# Mutating a minibinder against the twitching motility protein PilT

The target is a bacterial sequence annotated as twitching motility protein PilT, possibly a single domain of it: MTYDAGAIIAAERNDRRMWALHAGLLSESVVPTVPAPVLTQTWRGGSHQANVARFLRPCAVDQLDEASARQAGELLGRADRSDVTDAVVVEGALRRGDAVVTSDPDDLHHLAAAVDARLVTEPV

The starting design is a three-helix minibinder of 63 residues: SLLEEIDLGAAALERAASNPEIVGYILEIIAMILANAIANGDDPDDIERVKRLYERGKREHDA

The target site is mostly helical. One stretch runs from Arg16 to Glu28 and includes the nonpolar Trp19, Ala20, Ala23 and Leu26. Another supplies Asn51, Arg54, Phe55 and Arg57, while Asn14 and Pro58 lie in loops.

All structures and effects on binding described here come from prediction, not laboratory measurement. Each mutant is compared with the parent sequence, the best design up to that point, and all mutations are in the binder.

## Mutant 1

Tyr25 to Phe is paired with Asp42 to Glu. Tyr25, in helix 2, hydrogen-bonds to the target's His22 and Arg54 backbone, and packs against those residues, Leu26 and Pro58. Asp42, in a loop, forms a salt bridge with target Arg16.

The predicted effect is negative. Glu42 keeps the bridge, but Phe25 loses the hydrogen bonds and the Pro58 contact, making the missing hydroxyl the likelier cause.

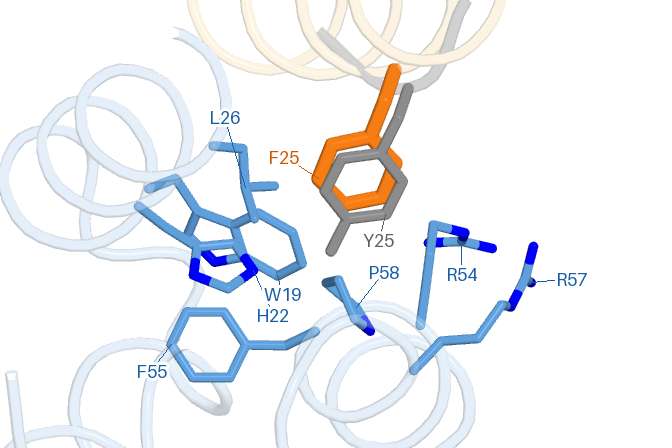
Tyr25 to Phe near target His22, Leu26 and Arg54, with the old side chain gray, the new one orange and target residues blue. Throughout, dashed lines are the polar contacts of just the one model drawn; the text counts only contacts that most of the models share.

## Mutant 2

Tyr25 to Phe now comes with Met32 to Arg, replacing a helix 2 residue that lies against the target's Trp19 and Arg54.

The pair is predicted to be strongly deleterious, and no reliable complex emerges. Beyond the loss of the hydroxyl, a positive charge beside target Arg54 may be repelled.

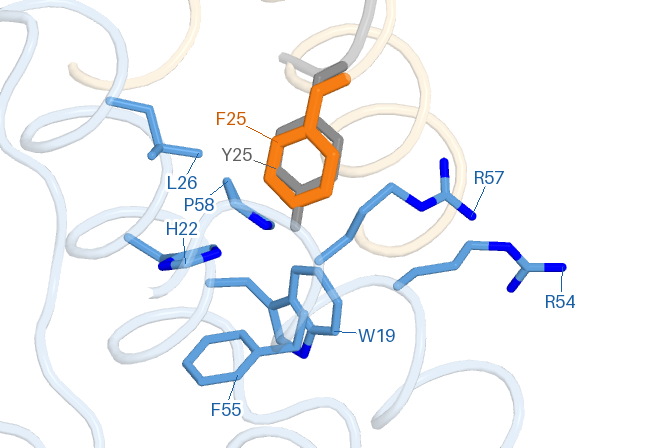
Tyr25 to Phe, with target His22, Arg54 and Pro58.

## Mutant 3

Two helix 2 neighbors change: Met32 to Phe and Ile33 to Leu. The methionine touches target Trp19 and Arg54, and the isoleucine touches target Arg16.

Together they are predicted to be neutral, and the parent sequence stays. Phe32 keeps the target's Trp19 and trades Arg54 for Asn14 and Asn51, while Leu33 makes no lasting contact. Both positions may tolerate other hydrophobic residues, or a gain may cancel a loss.

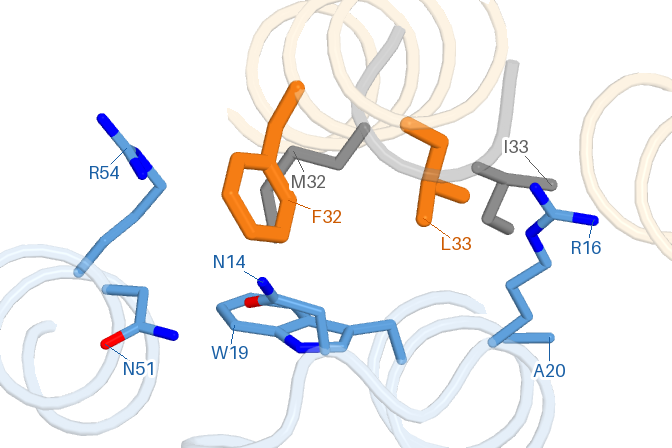
Met32 to Phe and Ile33 to Leu, near target Asn14, Arg16, Trp19 and Asn51.

## Mutant 4

Tyr25 to His alters the ring that bonds to target His22 and Arg54. Ile29 to Leu reshapes a helix 2 side chain resting on target Trp19 and Ala23.

This mutant ranks far lower and has no dependable binding pose. Histidine may be too short to reach tyrosine's partners, and leucine's different branching may fit the nonpolar patch poorly.

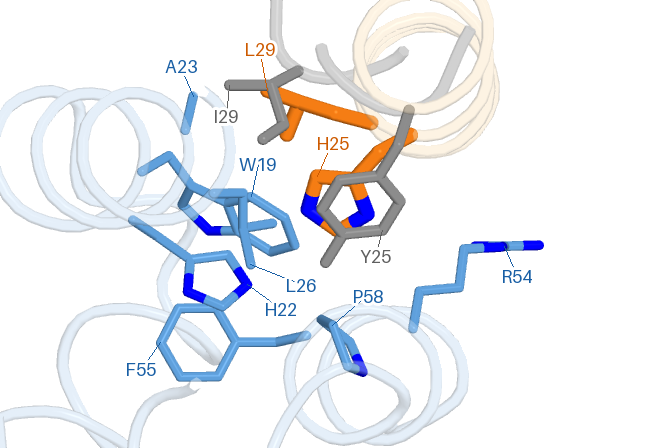
Tyr25 to His and Ile29 to Leu, with target Trp19, His22, Ala23 and Arg54.

## Mutant 5

Ala16 to Leu enlarges a helix 1 residue that touches target Ser27. Ile29 to Thr puts a smaller, polar group opposite target Trp19 and Ala23.

The modelled interaction gets much weaker, leaving the binder's placement uncertain. Leucine could crowd the target's Ser27, while threonine would cover less of the hydrophobic surface.

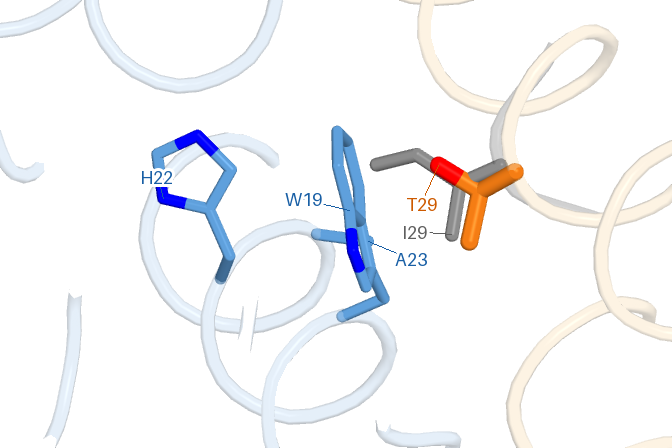
Ile29 to Thr beside target Trp19, His22 and Ala23.

## Mutant 6

Arg15 to Glu joins Tyr25 to Phe, which removes the hydrogen-bonding hydroxyl. Arg15, in helix 1, hydrogen-bonds to target Ser27 and forms a salt bridge with target Glu28.

The combination is predicted to be very harmful, with no trustworthy pose. Reversing the charge would set one acid against another, probably compounding the loss at position 25.

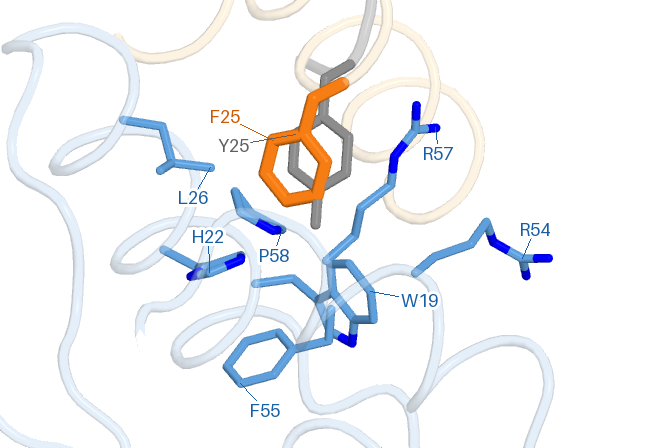
Tyr25 to Phe among target His22, Leu26, Arg54 and Pro58.

## Mutant 7

Ala16 to Val adds bulk next to target Ser27, and Tyr25 to Gly removes the ring lying between target His22, Leu26, Arg54 and Pro58.

The predicted effect is strongly negative, and the complex cannot be modelled with confidence. Glycine offers none of tyrosine's side-chain contacts, and both new residues tend to destabilize helices.

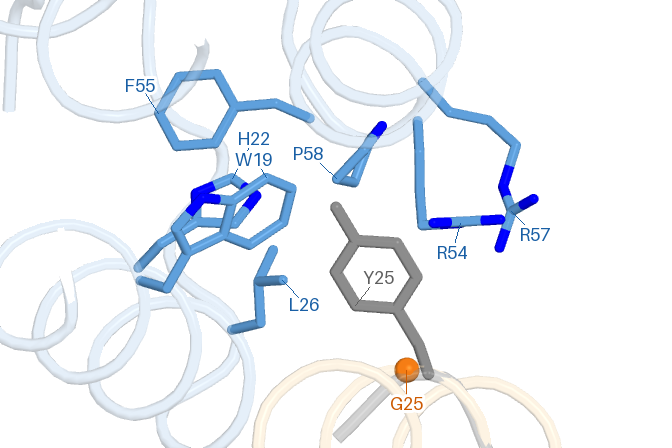
Tyr25 to Gly, with the mutant laid onto the parent sequence's pose near target His22, Leu26 and Arg54.

## Mutant 8

Glu5 to Gln and Arg15 to Leu each remove a charge from helix 1. Glu5 touches target Ala20 and forms a salt bridge with target Arg16, while Arg15 pairs with target Glu28.

The mutant ranks much lower, without a convincing pose. Neither replacement can form a salt bridge, and leucine cannot hydrogen-bond to target Ser27, which may explain the drop.

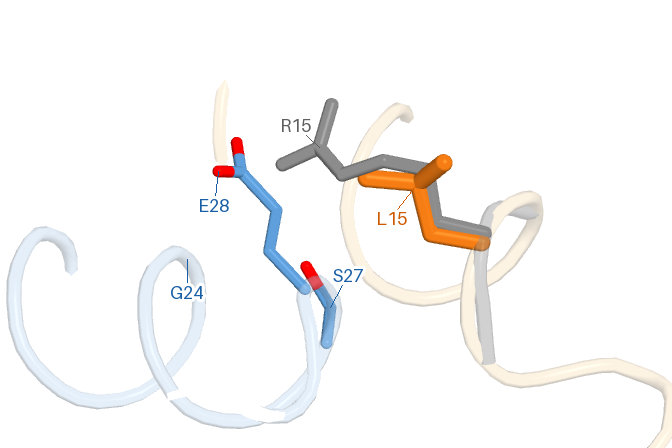
Arg15 to Leu, with the mutant laid onto the parent sequence's pose beside target Ser27 and Glu28.

## Mutant 9

Glu5 to Gly strips away the side chain meeting target Arg16 and Ala20. Ile26 to Val shortens a helix 2 residue that contacts target Ala23 and Ser27.

The modelled interaction gets weaker. Gly5 has no steady partner, Val26 only grazes target Ala23, and binder Ile33 and Asn36 stop packing against target Arg16. The smaller residues seem to leave the interface underfilled.

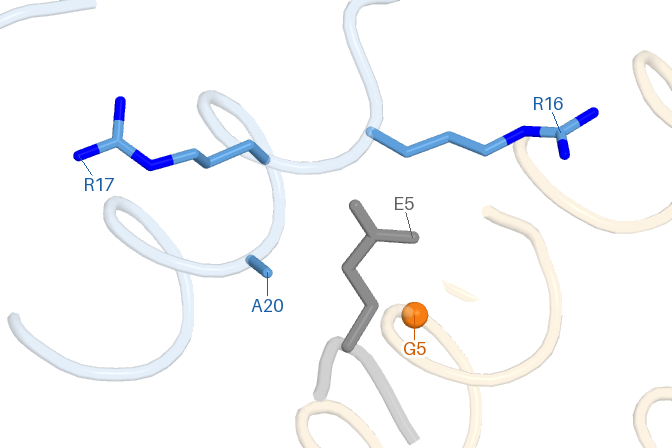
Glu5 to Gly near target Arg16, Arg17 and Ala20.

## Mutant 10

Leu8 to Phe enlarges a helix 1 residue resting on target Ala20, and Arg15 to Ser shortens the one reaching target Ser27 and Glu28.

These mutations are predicted to be highly deleterious, and no clear pose is found. Serine lacks arginine's reach and charge, and the phenyl ring may be too bulky for its spot.

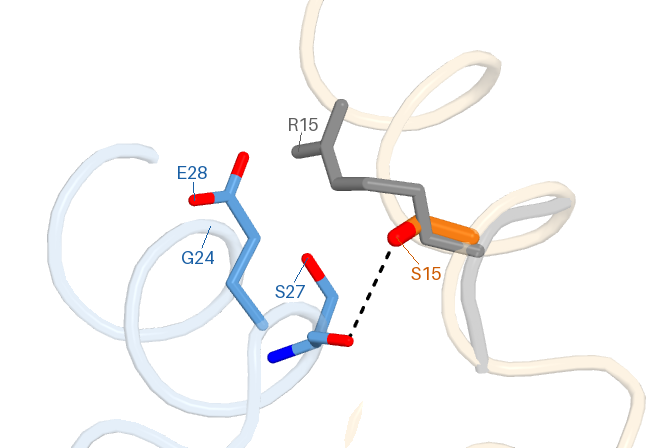
Arg15 to Ser opposite target Gly24, Ser27 and Glu28.

## Mutant 11

Ala17 to Lys changes a helix 1 position with no steady target contact. Asp42 to Glu lengthens the loop acid paired with target Arg16.

The pair is predicted to be beneficial and becomes the parent sequence. Glu42 keeps the salt bridge, and Lys17 stays clear of the target. Binder Ile22 gains a contact with target Leu26, as it also does in some lower-ranked mutants, while Glu5 loses its salt bridge. The contacts do not explain the gain, though Glu42's presence here adds to the suspicion that Phe25 hurts mutant 1.

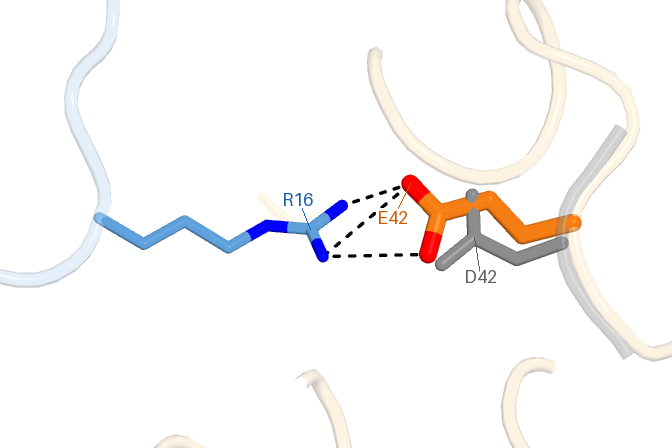
Asp42 to Glu beside target Arg16, with the old binder laid onto the new pose.

## Mutant 12

The mutations are Glu5 to Thr and Arg15 to His. In the current parent sequence, Glu5 leans on target Arg16, and Arg15 touches and hydrogen-bonds to target Ser27.

This mutant ranks lower. Thr5 only brushes the target's Arg16, and His15 contacts its Ser27 and Glu28 without the hydrogen bond. Both replacements may be too short.

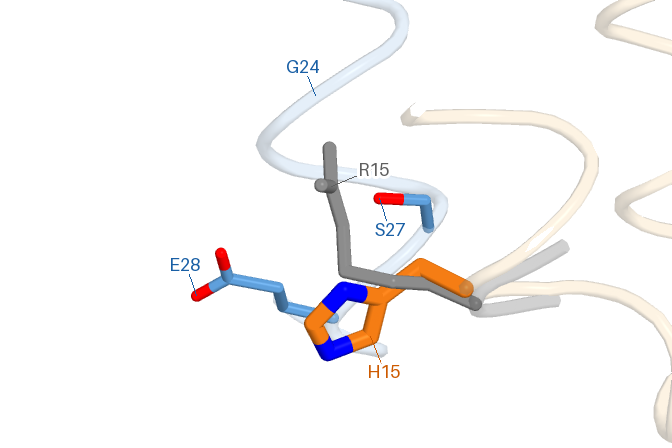
Arg15 to His, with target Gly24, Ser27 and Glu28.

## Mutant 13

Arg15 to His, opposite target Ser27, is now combined with Ala37 to Ile, at a helix 2 position just within reach of target Arg16.

The predicted effect is negative, even though binder Glu5 regains its salt bridge. Ile37 remains a marginal contact, and His15 again lacks the hydrogen bond. That loss, shared with mutant 12, is the likeliest cause.

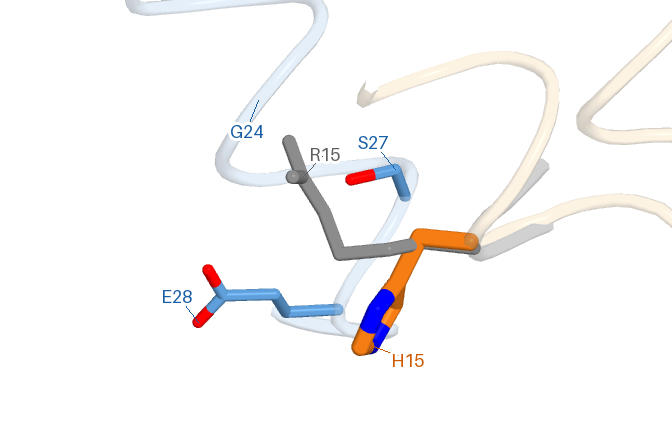
Arg15 to His facing target Ser27 and Glu28.

## Mutant 14

Glu5 to Lys reverses the charge next to target Arg16, and Ala16 to Val enlarges the residue against target Ser27.

The modelled interaction becomes far weaker, with no credible pose. Lysine may be repelled by the target's Arg16 and Arg17. Every mutant that enlarges binder Ala16 also fares badly, suggesting a tight space, although each carries a second mutation.

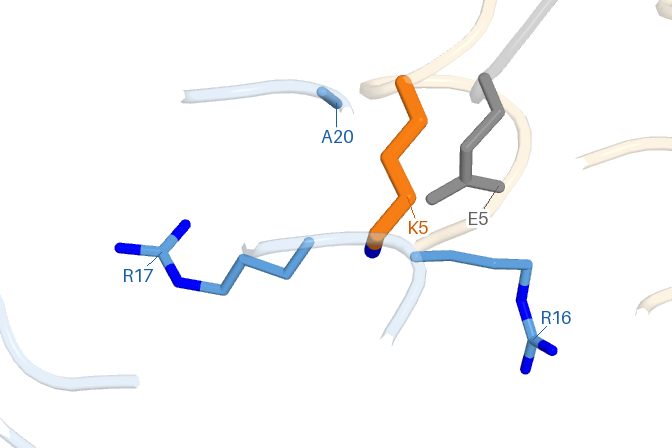
Glu5 to Lys near target Arg16, Arg17 and Ala20.

## Mutant 15

Glu5 to Val and Arg15 to Gln put uncharged side chains at the positions touching target Arg16 and Ser27, respectively.

The result is predicted to be severely harmful. Both new residues still touch those partners, but Gln15 makes no hydrogen bond. Contact alone seems insufficient, and the lost charges may matter, though the contacts do not fully explain so large a drop.

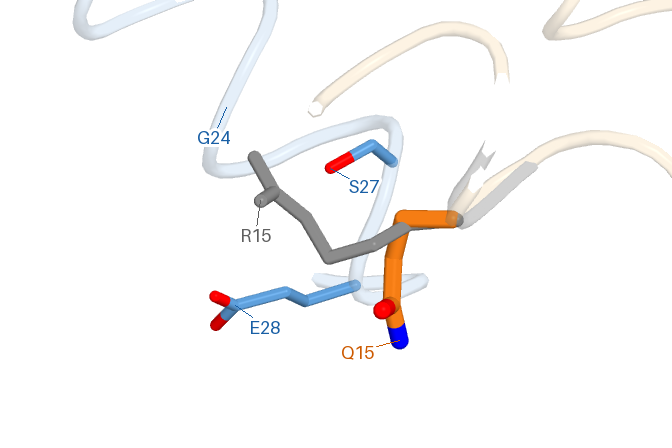
Arg15 to Gln beside target Gly24, Ser27 and Glu28.

## Mutant 16

Gly9 to Ile adds a side chain at a helix 1 position with no stable target contact. Asn36 to Asp adds a charge in helix 2, where the asparagine currently touches target Asn14.

The modelled interaction gets much stronger, and this mutant becomes the parent sequence. Ile9 packs against target Ala20, and Asp36 forms a salt bridge with target Arg16. Binder Glu5 and Leu8 also settle onto target Ala20, and Ala12 onto target Ala23. Fuller hydrophobic packing, a steadier helix without glycine and the new charge pair could all contribute, so neither mutation can be credited alone.

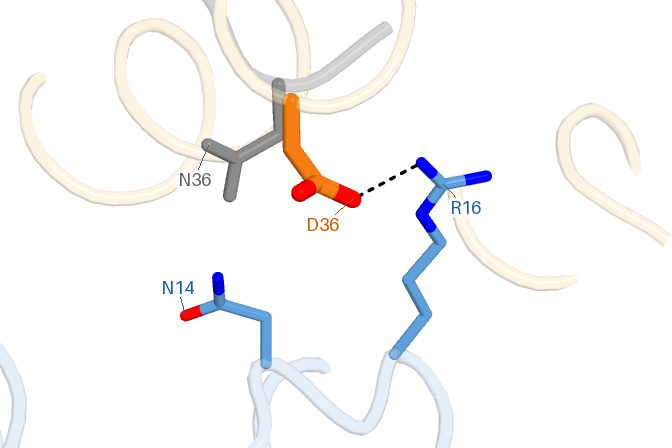
Asn36 to Asp, with target Asn14 and Arg16.

## Mutant 17

Ser1 to Gly changes the binder's first residue, and Ile47 to Val trims a side chain in helix 3. Neither original residue has a steady target contact.

The pair is predicted to be harmless but no help, so the parent sequence stays. Both replacements remain off the interface, which probably explains the neutral result.

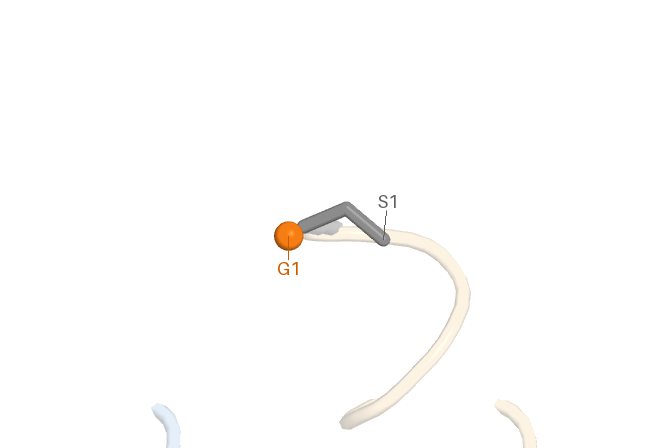
Ser1 to Gly, with no target residue close enough to draw.

## Mutant 18

Ala10 to Phe in helix 1 accompanies Ile38 to Glu in helix 2, both at positions without regular target contact.

The predicted effect is neutral, and the mutations are not kept. Neither new side chain engages the target. Binder Asp36 gains a hydrogen bond to target Asn14, while Leu2 and Glu5 lose some packing, shifts that may offset each other.

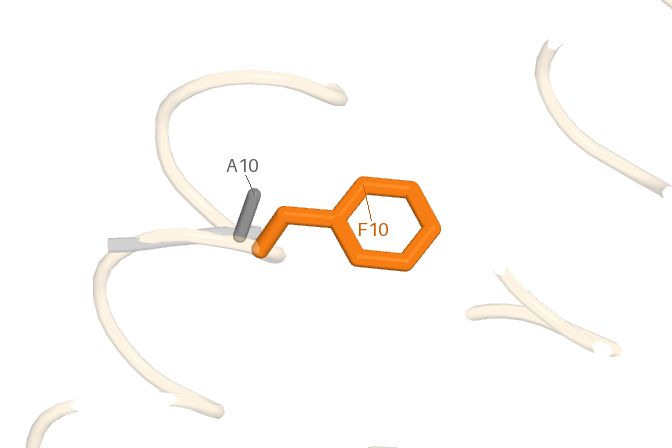
Ala10 to Phe, with no target residue near enough to show.

## What this target wants from a binder

The best design is mutant 16, which carries Gly9 to Ile, Ala17 to Lys, Asn36 to Asp and Asp42 to Glu. It ranks far higher than the starting design and has a confidently predicted interface.

Its sequence is: SLLEEIDLIAAALERAKSNPEIVGYILEIIAMILADAIANGEDPDDIERVKRLYERGKREHDA

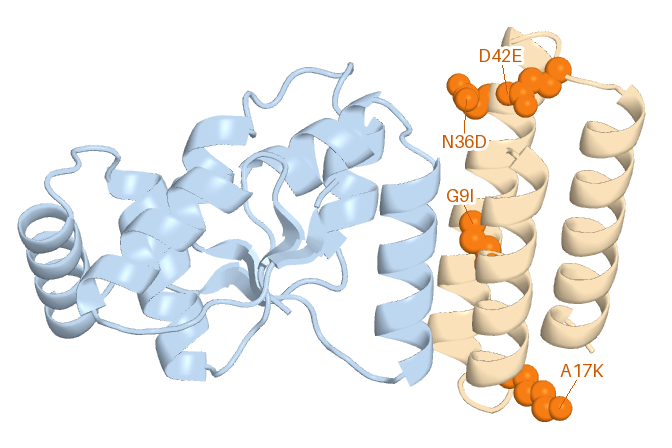
The final complex, with the target pale blue, the binder pale orange and the side chains that differ from the start as orange spheres.

The predictions favor a closely fitted hydrophobic center. Binder Leu8 and Ile9 cover target Ala20, Ala12 and Ile29 cover Ala23, Ile29 and Met32 meet Trp19, and Ile22 meets Leu26. Binder position 16 appears to need a small residue against target Ser27.

Around that center, they favor specific polar partners. Binder Tyr25 supplies both a ring for packing and hydrogen bonds to the target's His22 and Arg54 backbone. Binder Arg15 reaches target Ser27 and Glu28. Acids suit the target's arginines: the binder's Asp36 and Glu42 pair with Arg16, and its Glu28 pairs with Arg54 and Arg57. Glutamate is also favored at binder position 5, even without a persistent salt bridge.

Because the mutations come in pairs, these single-position preferences are inferences. The predictions argue against replacing binder Tyr25, Arg15 or Ile29, enlarging Ala16, or placing positive charges at positions 5 and 32, where they would face the target's arginines.